# Tuning a minibinder against an Apea-like HEPN domain protein

An exposed phenylalanine stands out on one helix of the target, an Apea-like HEPN domain-containing protein from Agrobacterium. Alanines and other nonpolar residues surround it, and two tyrosines border a neighbouring hydrophobic patch. The binder is a 65-residue, three-helix minibinder. All structures here are predicted, and the binding outcomes are computed from them rather than measured.

Target sequence: MGKVGYDSLEGILRVTALGEKQPDQFTADVLTYHAALELEMDNLLSLQLPRADKLGDGKLGYTHKIAVLNASWRGNPEDGDKLANALVRFNNLRNSVAHSDRPKEIRGHLTKLRAATDALDGDGDGSATPYRLAVRICAFMGDDPSAKAALKFISQVDDLVNFKLPAALEKALFNEPKAET

Starting binder sequence: SMRFFVDRGAEYIQELAQDPENRRLIRALALANVEELRAKERAGTITDDERAELGFYESVAEELA

In silico complex, binder last:
């Protein structure tokens, strides 16, 4: 089963090139995930800052939120820096698609976002989809173990079903397997 | 919260699981995670966070049964 869907740049460009003036699904998805990550940053800022409401409703831009989040980061400073870098790379991808950059430039931003996300959580197999990358960034920001497990499971399922990758298949069948093949 | 991405992921998994082979494999993956965490529970090394994760995987395996 080929990976031609909402998060495939090449698939979206094929589908939308002939249509009416509607936003292509890849661009719409990237903008949506970017907005969802901004909301998750707002939630994390409210936990890290005693008076986060003093930042001003709607007055702080995305990159300024990243800076405040990193400056107020509790725990290992390297984790804060890695998170900030991944969020910056997602913002760069969002700006690139919003400006209708050429596919080569957008693919370059995807590559950098992938590397930043791989550095963040160490789970990297080079997954390219913006959804999976946003999920991994979101999981890094959150502290609810069930939600984090759900987000990680989504990536494992995607690997299993769409790529048939040996690691995910081995986990499904061999890491304490039942008598099935 | 993480709810937006969790809800979108749940919809994605249900869509994939309409295919019976995908459903079986996804359930097997959930059960593999269950067995890994139950081994920690039997060994007395499971953390409170991991117990919450175990509950999630058990719920998925039951839902996809």
């Amino acid at each position: 089963m080929g990976k031609v869907g909402y998060d495939s740049l090449e698939g979206i460009l094929r589908v939308t090139a002939l249509g009416e003036k509607q936003p292509d699904q890849f661009t719409a998805d990237v903008l949506t995930y970017h907005a969802a990550l901004e909301l998750e940053m707002d939630n994390l800022l409210s936990l890290q800052l005693p008076r986060a409401d003093k930042l001003g409703d709607g007055k702080l831009g995305y990159t300024h939120k990243i800076a405040v989040l990193n400056a107020s980061w509790r725990g290992n400073p390297e984790d804060g820096d890695k998170l900030a870098n991944a969020l910056v790379r997602f913002n760069n991808l969002r700006n690139s698609v919003a400006h209708s950059d050429r596919p080569k430039e957008i693919r370059g931003h995807l590559t950098k976002l992938r590397a930043a996300t791989d550095a963040l959580d160490g789970d990297g197999d080079g997954s390219a989809t913006p959804y999976r990358l946003a999920v991994r960034i979101c999981a890094f920001m959150g502290d609810d173990p069930s939600a984090k497990a759900a987000l990680k499971f989504i990536s494992q399922v995607d690997d299993l079903v769409n790529f048939k990758l040996p690691a995910a298949l081995e986990k499904a069948l061999f890491n304490e397997p039942k008598a099935e093949t | 919260s993480m709810r937006f991405f969790v809800d979108r992921g749940a919809e994605y998994i249900q869509e994939l699981a309409q295919d019976p082979e995908n459903r079986r494999l996804i359930r097997a993956l959930a059960l593999a995670n269950v067995e890994e965490l139950r081994a920690k529970e039997r060994a007395g090394t499971i953390t409170d966070d991991e117990r919450a994760e175990l509950g999630f995987y058990e719920s998925v395996a039951e839902e996809l049964a």

Each candidate is made from the best design so far, called the parent, and compared with it. Mutations are always in the binder.

## 1. V6Y+Y12I+A30L+N33H

Once V6Y+Y12I+A30L+N33H is made, the predicted interaction with the target is severely undermined. In the parent, Val6 sits against the target's Ala147, Ala150 and Leu151, and Ala30 against its exposed Phe153. The binder's Tyr12 and Asn33 form hydrogen bonds with target Asp158 and Gln156, respectively.

The candidate cannot be placed reliably, so its contacts are unknown. Crowding at position 6 and lost hydrogen bonds are plausible causes, but no single mutation can be blamed. The parent stays.

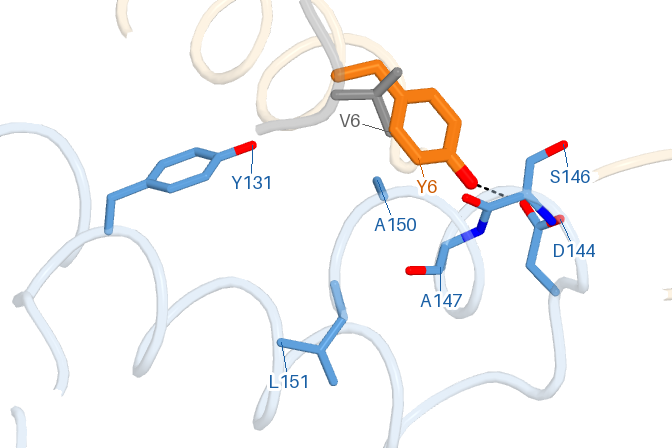
V6Y, with the old side chain gray, the new one orange, and target residues including Ala147, Ala150 and Leu151 blue. Each close-up shows one of several predicted models, with close polar atoms joined by dashes; the text counts only contacts that most of the models share.

## 2. L64Y

L64Y improves predicted affinity for the target and is carried forward. Neither leucine nor tyrosine keeps a steady target contact from this position near the end of helix 3. Elsewhere, binder Ile13 gains packing against target Ile154, while binder Glu36 loses its salt bridge to target Lys171. These contacts do not clearly explain the gain.

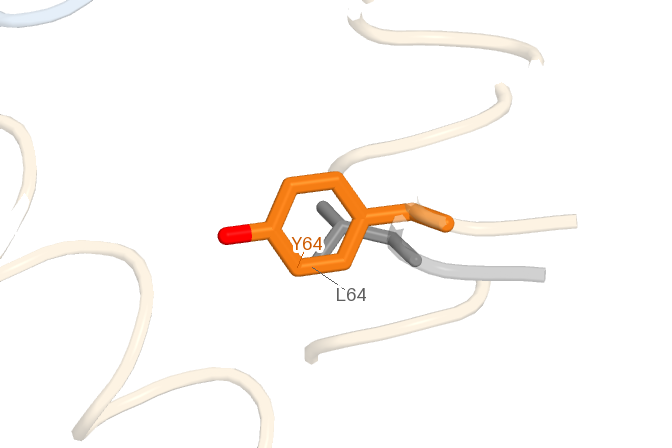
L64Y, with no target residue close enough to be drawn.

## 3. F5E+R8Y

Carrying F5E+R8Y, the binder is predicted to bind far worse than the parent, which is kept. On the parent's helix 1, Phe5 nestles among the target's Tyr33, Ala36, Leu37, Tyr131, Ala134, Val135 and Cys138, while Arg8 forms a salt bridge with target Asp29.

No trustworthy bound arrangement emerges for the candidate. Burying a carboxylate among nonpolar side chains is costly, which makes F5E the likelier culprit, though it is not tested alone.

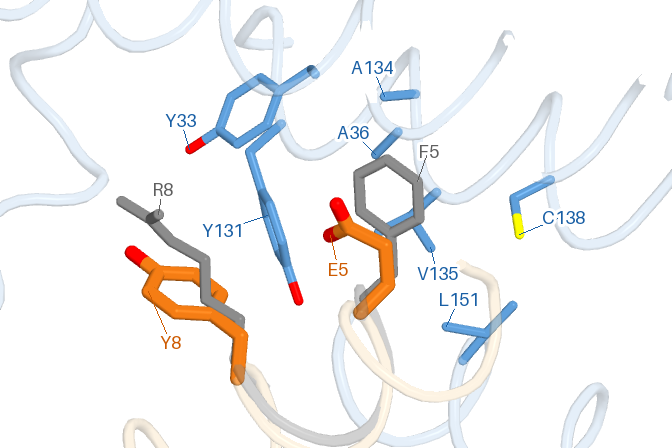
F5E+R8Y laid onto the parent's pose, with target residues including Tyr33, Tyr131, Val135 and Cys138.

## 4. R8E+A10M

Introduced into the binder, R8E+A10M gives an improved predicted affinity, and both helix 1 mutations join the parent. Glu8 gives up arginine's salt bridge to target Asp29 but still lies against target Tyr131. Met10 packs against target Ile154, which alanine only grazed. Backbone hydrogen bonds from binder Ser1 and Met2 to target Glu40 disappear.

The added nonpolar contact may outweigh these losses, although the effects of the two mutations cannot be separated.

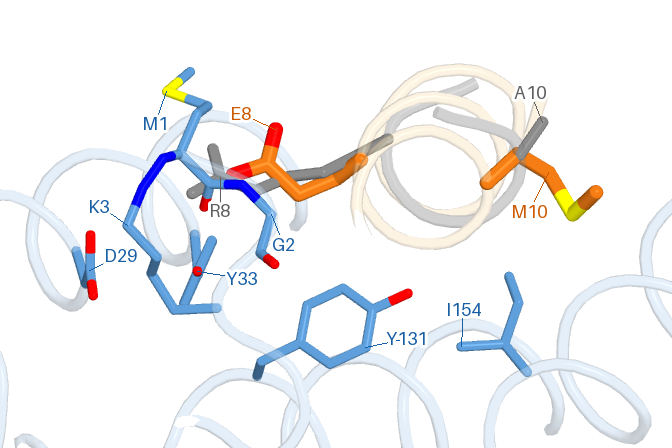
R8E+A10M, with target residues including Asp29, Tyr33, Tyr131 and Ile154.

## 5. F56Q

When it comes to F56Q, modelled binding stays about where it was, and the parent is retained. On helix 3, Phe56 covers the target's Ala149, Ala150 and Phe153, whereas glutamine merely brushes its Ser146. The binder's Ala52 and Glu53 also lose contact with target Pro145, as does its Tyr57 with target Ala149.

Shedding this much packing at little cost suggests that this stretch of helix 3 contributes less than its contacts imply.

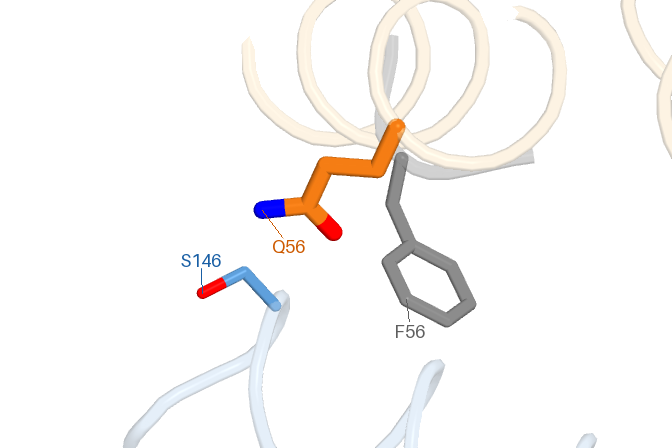
F56Q beside target Ser146, with the parent laid onto the new pose.

## 6. E8P+L29A+A30G+D49W

Once E8P+L29A+A30G+D49W is made, the computed interaction is greatly weakened, and the candidate is dropped. Pro8 loses the contact with target Tyr131. On helix 2, Leu29 lay across the target's Phe153, Gln156 and Val157, and Ala30 against Phe153, but their smaller replacements scarcely reach that surface. On helix 3, Trp49 keeps aspartate's contact with target Pro145 and adds the adjacent Asp143 and Asp144.

Proline and glycine both tend to destabilize helices, so a weakened fold may compound the lost packing.

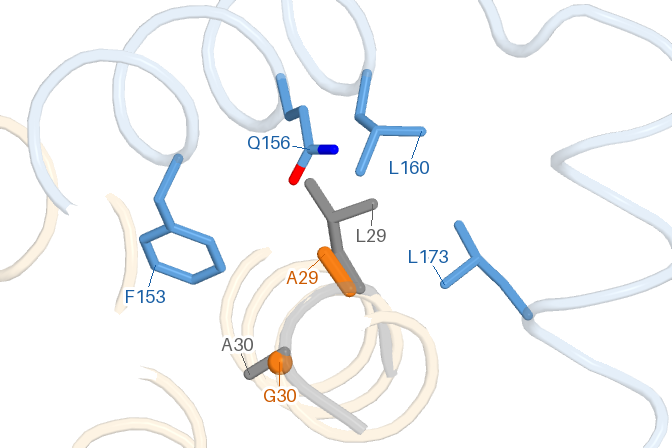
L29A+A30G near target Phe153, Gln156 and Leu160, with the parent laid onto the new pose.

## 7. A30R+A52S

A30R+A52S leaves predicted affinity essentially as is, so neither mutation is adopted. Arg30 still leans on target Phe153, perhaps through the nonpolar stem of its side chain. Ser52 stays against target Pro145 but lacks alanine's backbone hydrogen bond to target Ser146. The binder's Glu53, Tyr57 and Val60 also lose some packing, again suggesting that helix 3 can loosen cheaply.

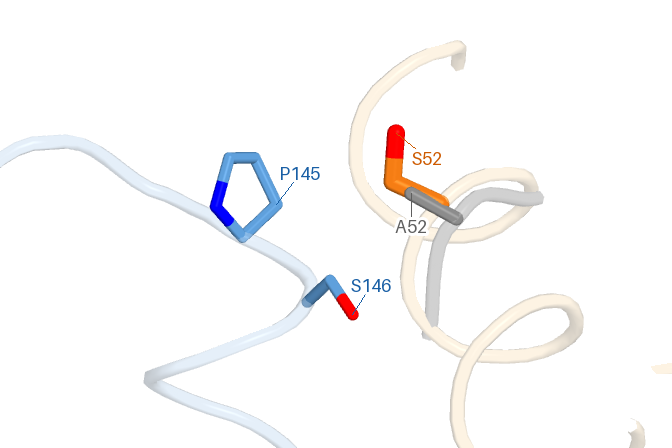
A52S beside target Pro145 and Ser146, with the parent laid onto the new pose.

## 8. E53Q

Carrying E53Q, the binder is expected to bind like the parent, which stays in place. Glutamine rests on the target's Pro145 and Ala149 just as glutamate does, and binder Asn22 gains a contact with target Val161. The two side chains have similar shapes and face uncharged residues, so charge appears to matter little here.

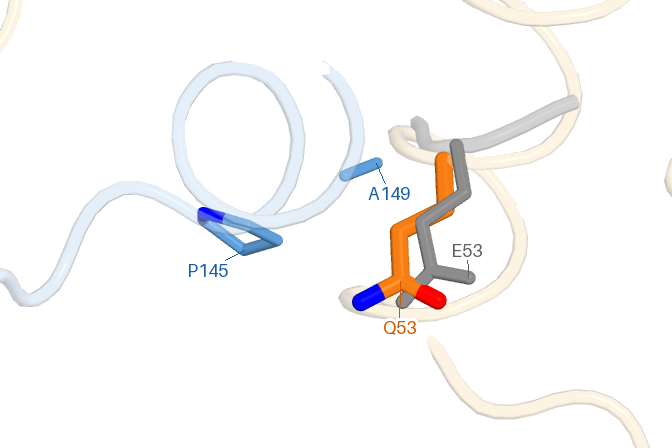
E53Q beside target Pro145 and Ala149.

## 9. M2N+A52Q

Introduced into the binder, M2N+A52Q compromises predicted affinity and is set aside. At the start of helix 1, Met2 reaches among the target's Cys138, Gly142, Asp144, Ala147, Lys148 and Leu151. The shorter, polar asparagine leaves this pocket and only skims target Glu40.

Gln52 preserves alanine's packing against target Pro145 and its backbone hydrogen bond to target Ser146. The loss of methionine is therefore the more probable cause.

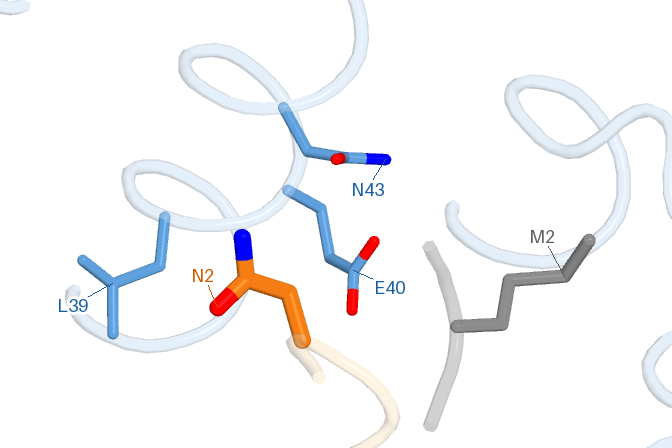
M2N near target Leu39, Glu40 and Asn43, with the parent laid onto the new pose.

## 10. E11V+D49F

With E11V+D49F, predicted binding gets worse, and the parent stands. Position 11 on helix 1 has no lasting target contact before or after. Phe49 retains the contact with target Pro145 and adds target Lys148.

On helix 1, Met2 regains its backbone hydrogen bond to target Glu40, but Met2, Phe5 and Glu8 lose packing against the target's Asp144, Leu37 and Tyr131, respectively. Either mutation may be unsettling that helix.

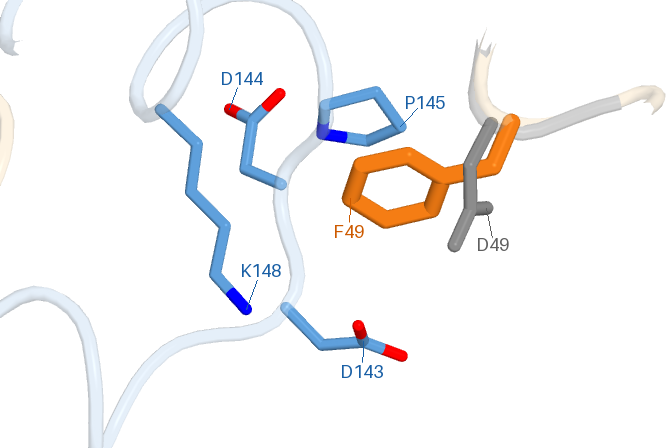
D49F near target Asp143, Asp144, Pro145 and Lys148, with the parent laid onto the new pose.

## 11. F5L+E8A

Once F5L+E8A is made, the modelled interaction is sharply undermined, and the candidate is discarded. Leu5 occupies phenylalanine's patch but no longer reaches the target's Ala36 and Leu37. Ala8 loses target Tyr131 and has only a glancing contact with target Val4. Binder Ile13 also slips off target Phe153.

Hydrophobicity alone may not be enough at position 5, where the ring seems to fill the space better, though shortening residue 8 could share the blame.

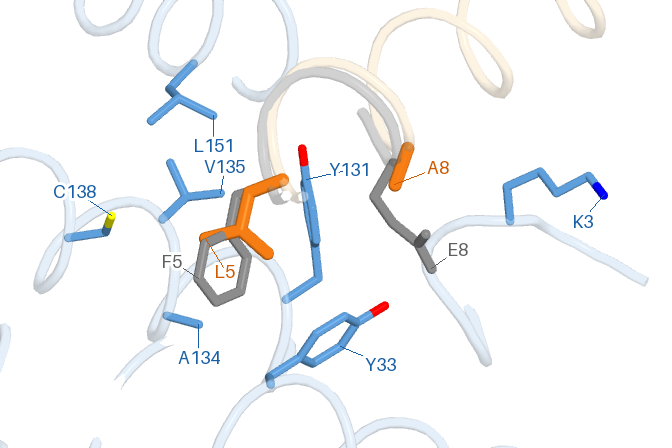
F5L+E8A, with target residues including Tyr33, Tyr131, Val135 and Cys138.

## 12. N33F

N33F leaves computed affinity about the same and is not carried forward. In this parent, Asn33 on helix 2 hardly meets target Gln156, while phenylalanine packs against both that residue and target Phe153. However, binder Ile13 loses target Phe153, and binder Leu29 loses target Val157. The new ring may simply trade one set of contacts for another.

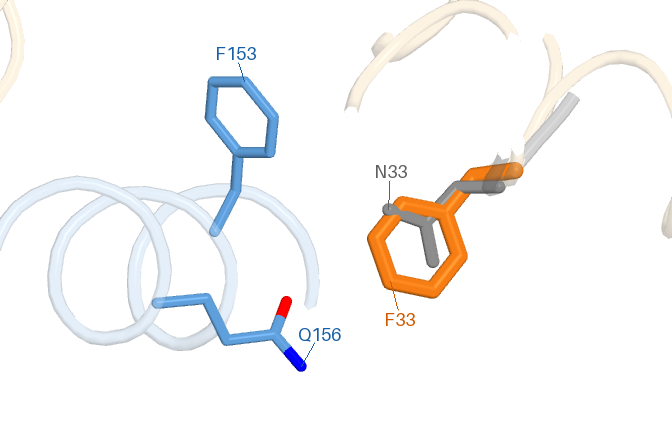
N33F beside target Phe153 and Gln156.

## 13. M10E+I26M+E53Q+V60A

Carrying M10E+I26M+E53Q+V60A, the binder is predicted to bind better than the parent and replaces it. Glu10 gives up most of methionine's contact with target Ile154. On helix 2, Met26 keeps target Val157 but loses target Phe153. Gln53 holds the same partners as before, and Ala60, like valine, touches target Phe153.

The gains lie elsewhere. Binder Met2 and Gly9 make backbone hydrogen bonds to target Glu40 and Tyr131, respectively, and binder Tyr57 bonds to the backbone of target Ala149. A smaller residue 60 might let the helices settle more snugly, but that change is not isolated. E53Q alone made little difference.

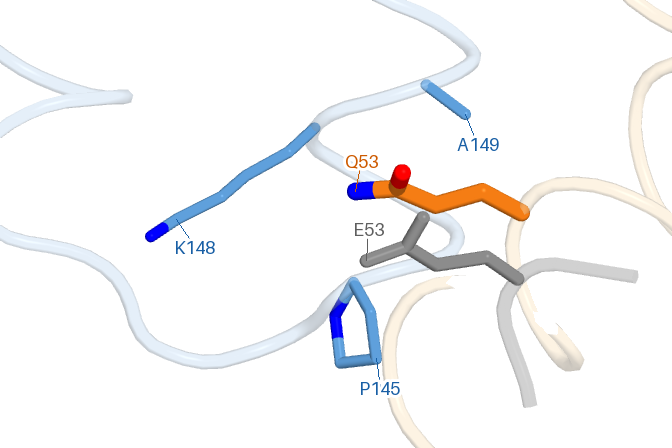
E53Q with target Pro145, Lys148 and Ala149.

## 14. F4K+Y12A

Introduced into the binder, F4K+Y12A gives a badly compromised predicted affinity, so the parent remains. Phe4 lies over the target's Thr32, Tyr33 and Ala36, and Tyr12 packs against and hydrogen-bonds to target Asp158. Neither replacement holds a stable contact, and binder Met2 and Phe5 lose some packing too. The two rings probably help brace helix 1, though their separate shares are unknown.

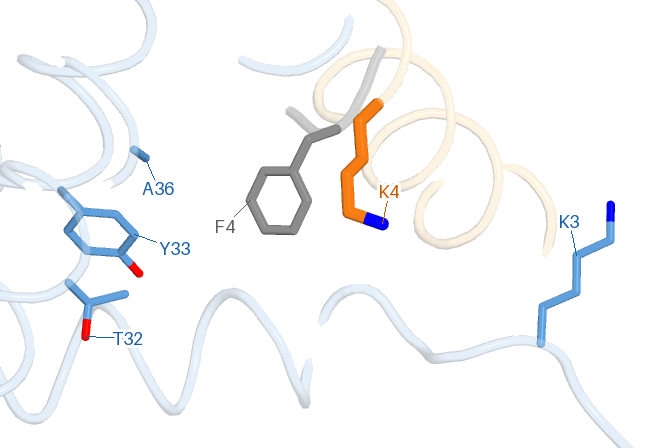
F4K with target Lys3, Thr32, Tyr33 and Ala36.

## 15. E10K+I13L+D49L+F56W

As for E10K+I13L+D49L+F56W, predicted binding stays roughly where it was, and the parent is unchanged. Each new side chain keeps its predecessor's partners. Lys10 grazes target Ile154, Leu13 meets target Phe153, Ile154 and Val157, Leu49 rests on target Pro145, and Trp56 covers target Ala149, Ala150 and Phe153. Charge changes at the rim and like-for-like nonpolar swaps appear tolerable, at least together.

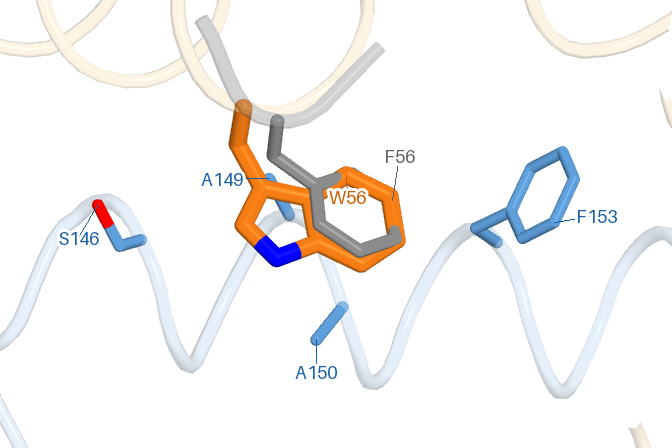
F56W with target Ser146, Ala149, Ala150 and Phe153.

## 16. A60W

Once A60W is made, the predicted interaction is weakened, and the mutation is rejected. Tryptophan contacts target Phe153 as alanine does, but the contacts of helix 1 change. Binder Met2 gains target Ala139 while losing target Asp144 and Leu151, and binder Gly9 loses its backbone hydrogen bond to target Tyr131. The bulky ring may push the binder out of a fit that alanine and valine both allow.

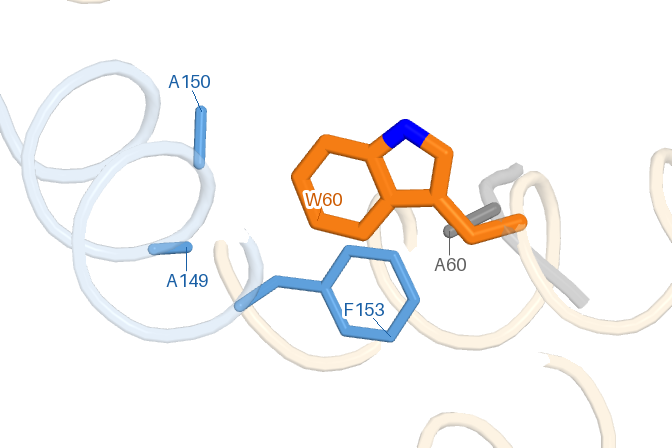
A60W with target Ala149, Ala150 and Phe153.

## The resulting design and what the target favors

Candidate 13 is the best overall, with predicted binding far better than that of the starting design. Relative to the start it carries R8E+A10E+I26M+E53Q+V60A+L64Y. Its interface is modelled with confidence, and its Tyr64 now reaches target Phe153.

Final binder sequence: SMRFFVDEGEEYIQELAQDPENRRLMRALALANVEELRAKERAGTITDDERAQLGFYESAAEEYA

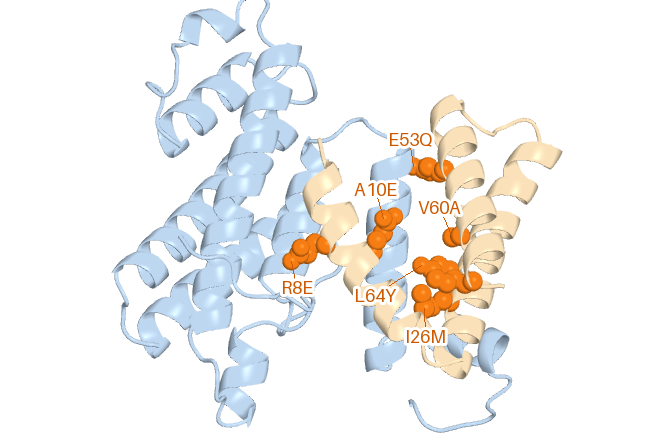
The whole final complex, with the target pale blue, the binder pale orange, and side chains that differ from the start as orange spheres.

The predictions favor a binder anchored by helix 1. They point to a long nonpolar side chain like Met2 for the pocket around target Cys138 and Leu151, and to phenylalanine at position 5 between target Tyr33 and Tyr131. They also favor keeping aromatic Phe4, compact Val6, an aliphatic residue 13, and Tyr12 with its hydrogen bond to target Asp158. Binder residue 8 seems to need enough length to reach target Tyr131, but no positive charge. Most of these preferences are inferred from combined mutations.

Around target Phe153, the predictions favor retaining the binder's Leu29, a small residue at 60 and tyrosine at 64. Binder positions 10, 33, 53 and 56 are more permissive, and extra contact there does not by itself promise higher predicted affinity.

The changes to avoid, by these predictions, are shortening the helix 1 anchors or making them polar, introducing proline or glycine into the contacting helices, and placing a bulky ring at binder position 60, or possibly at 6 or 49.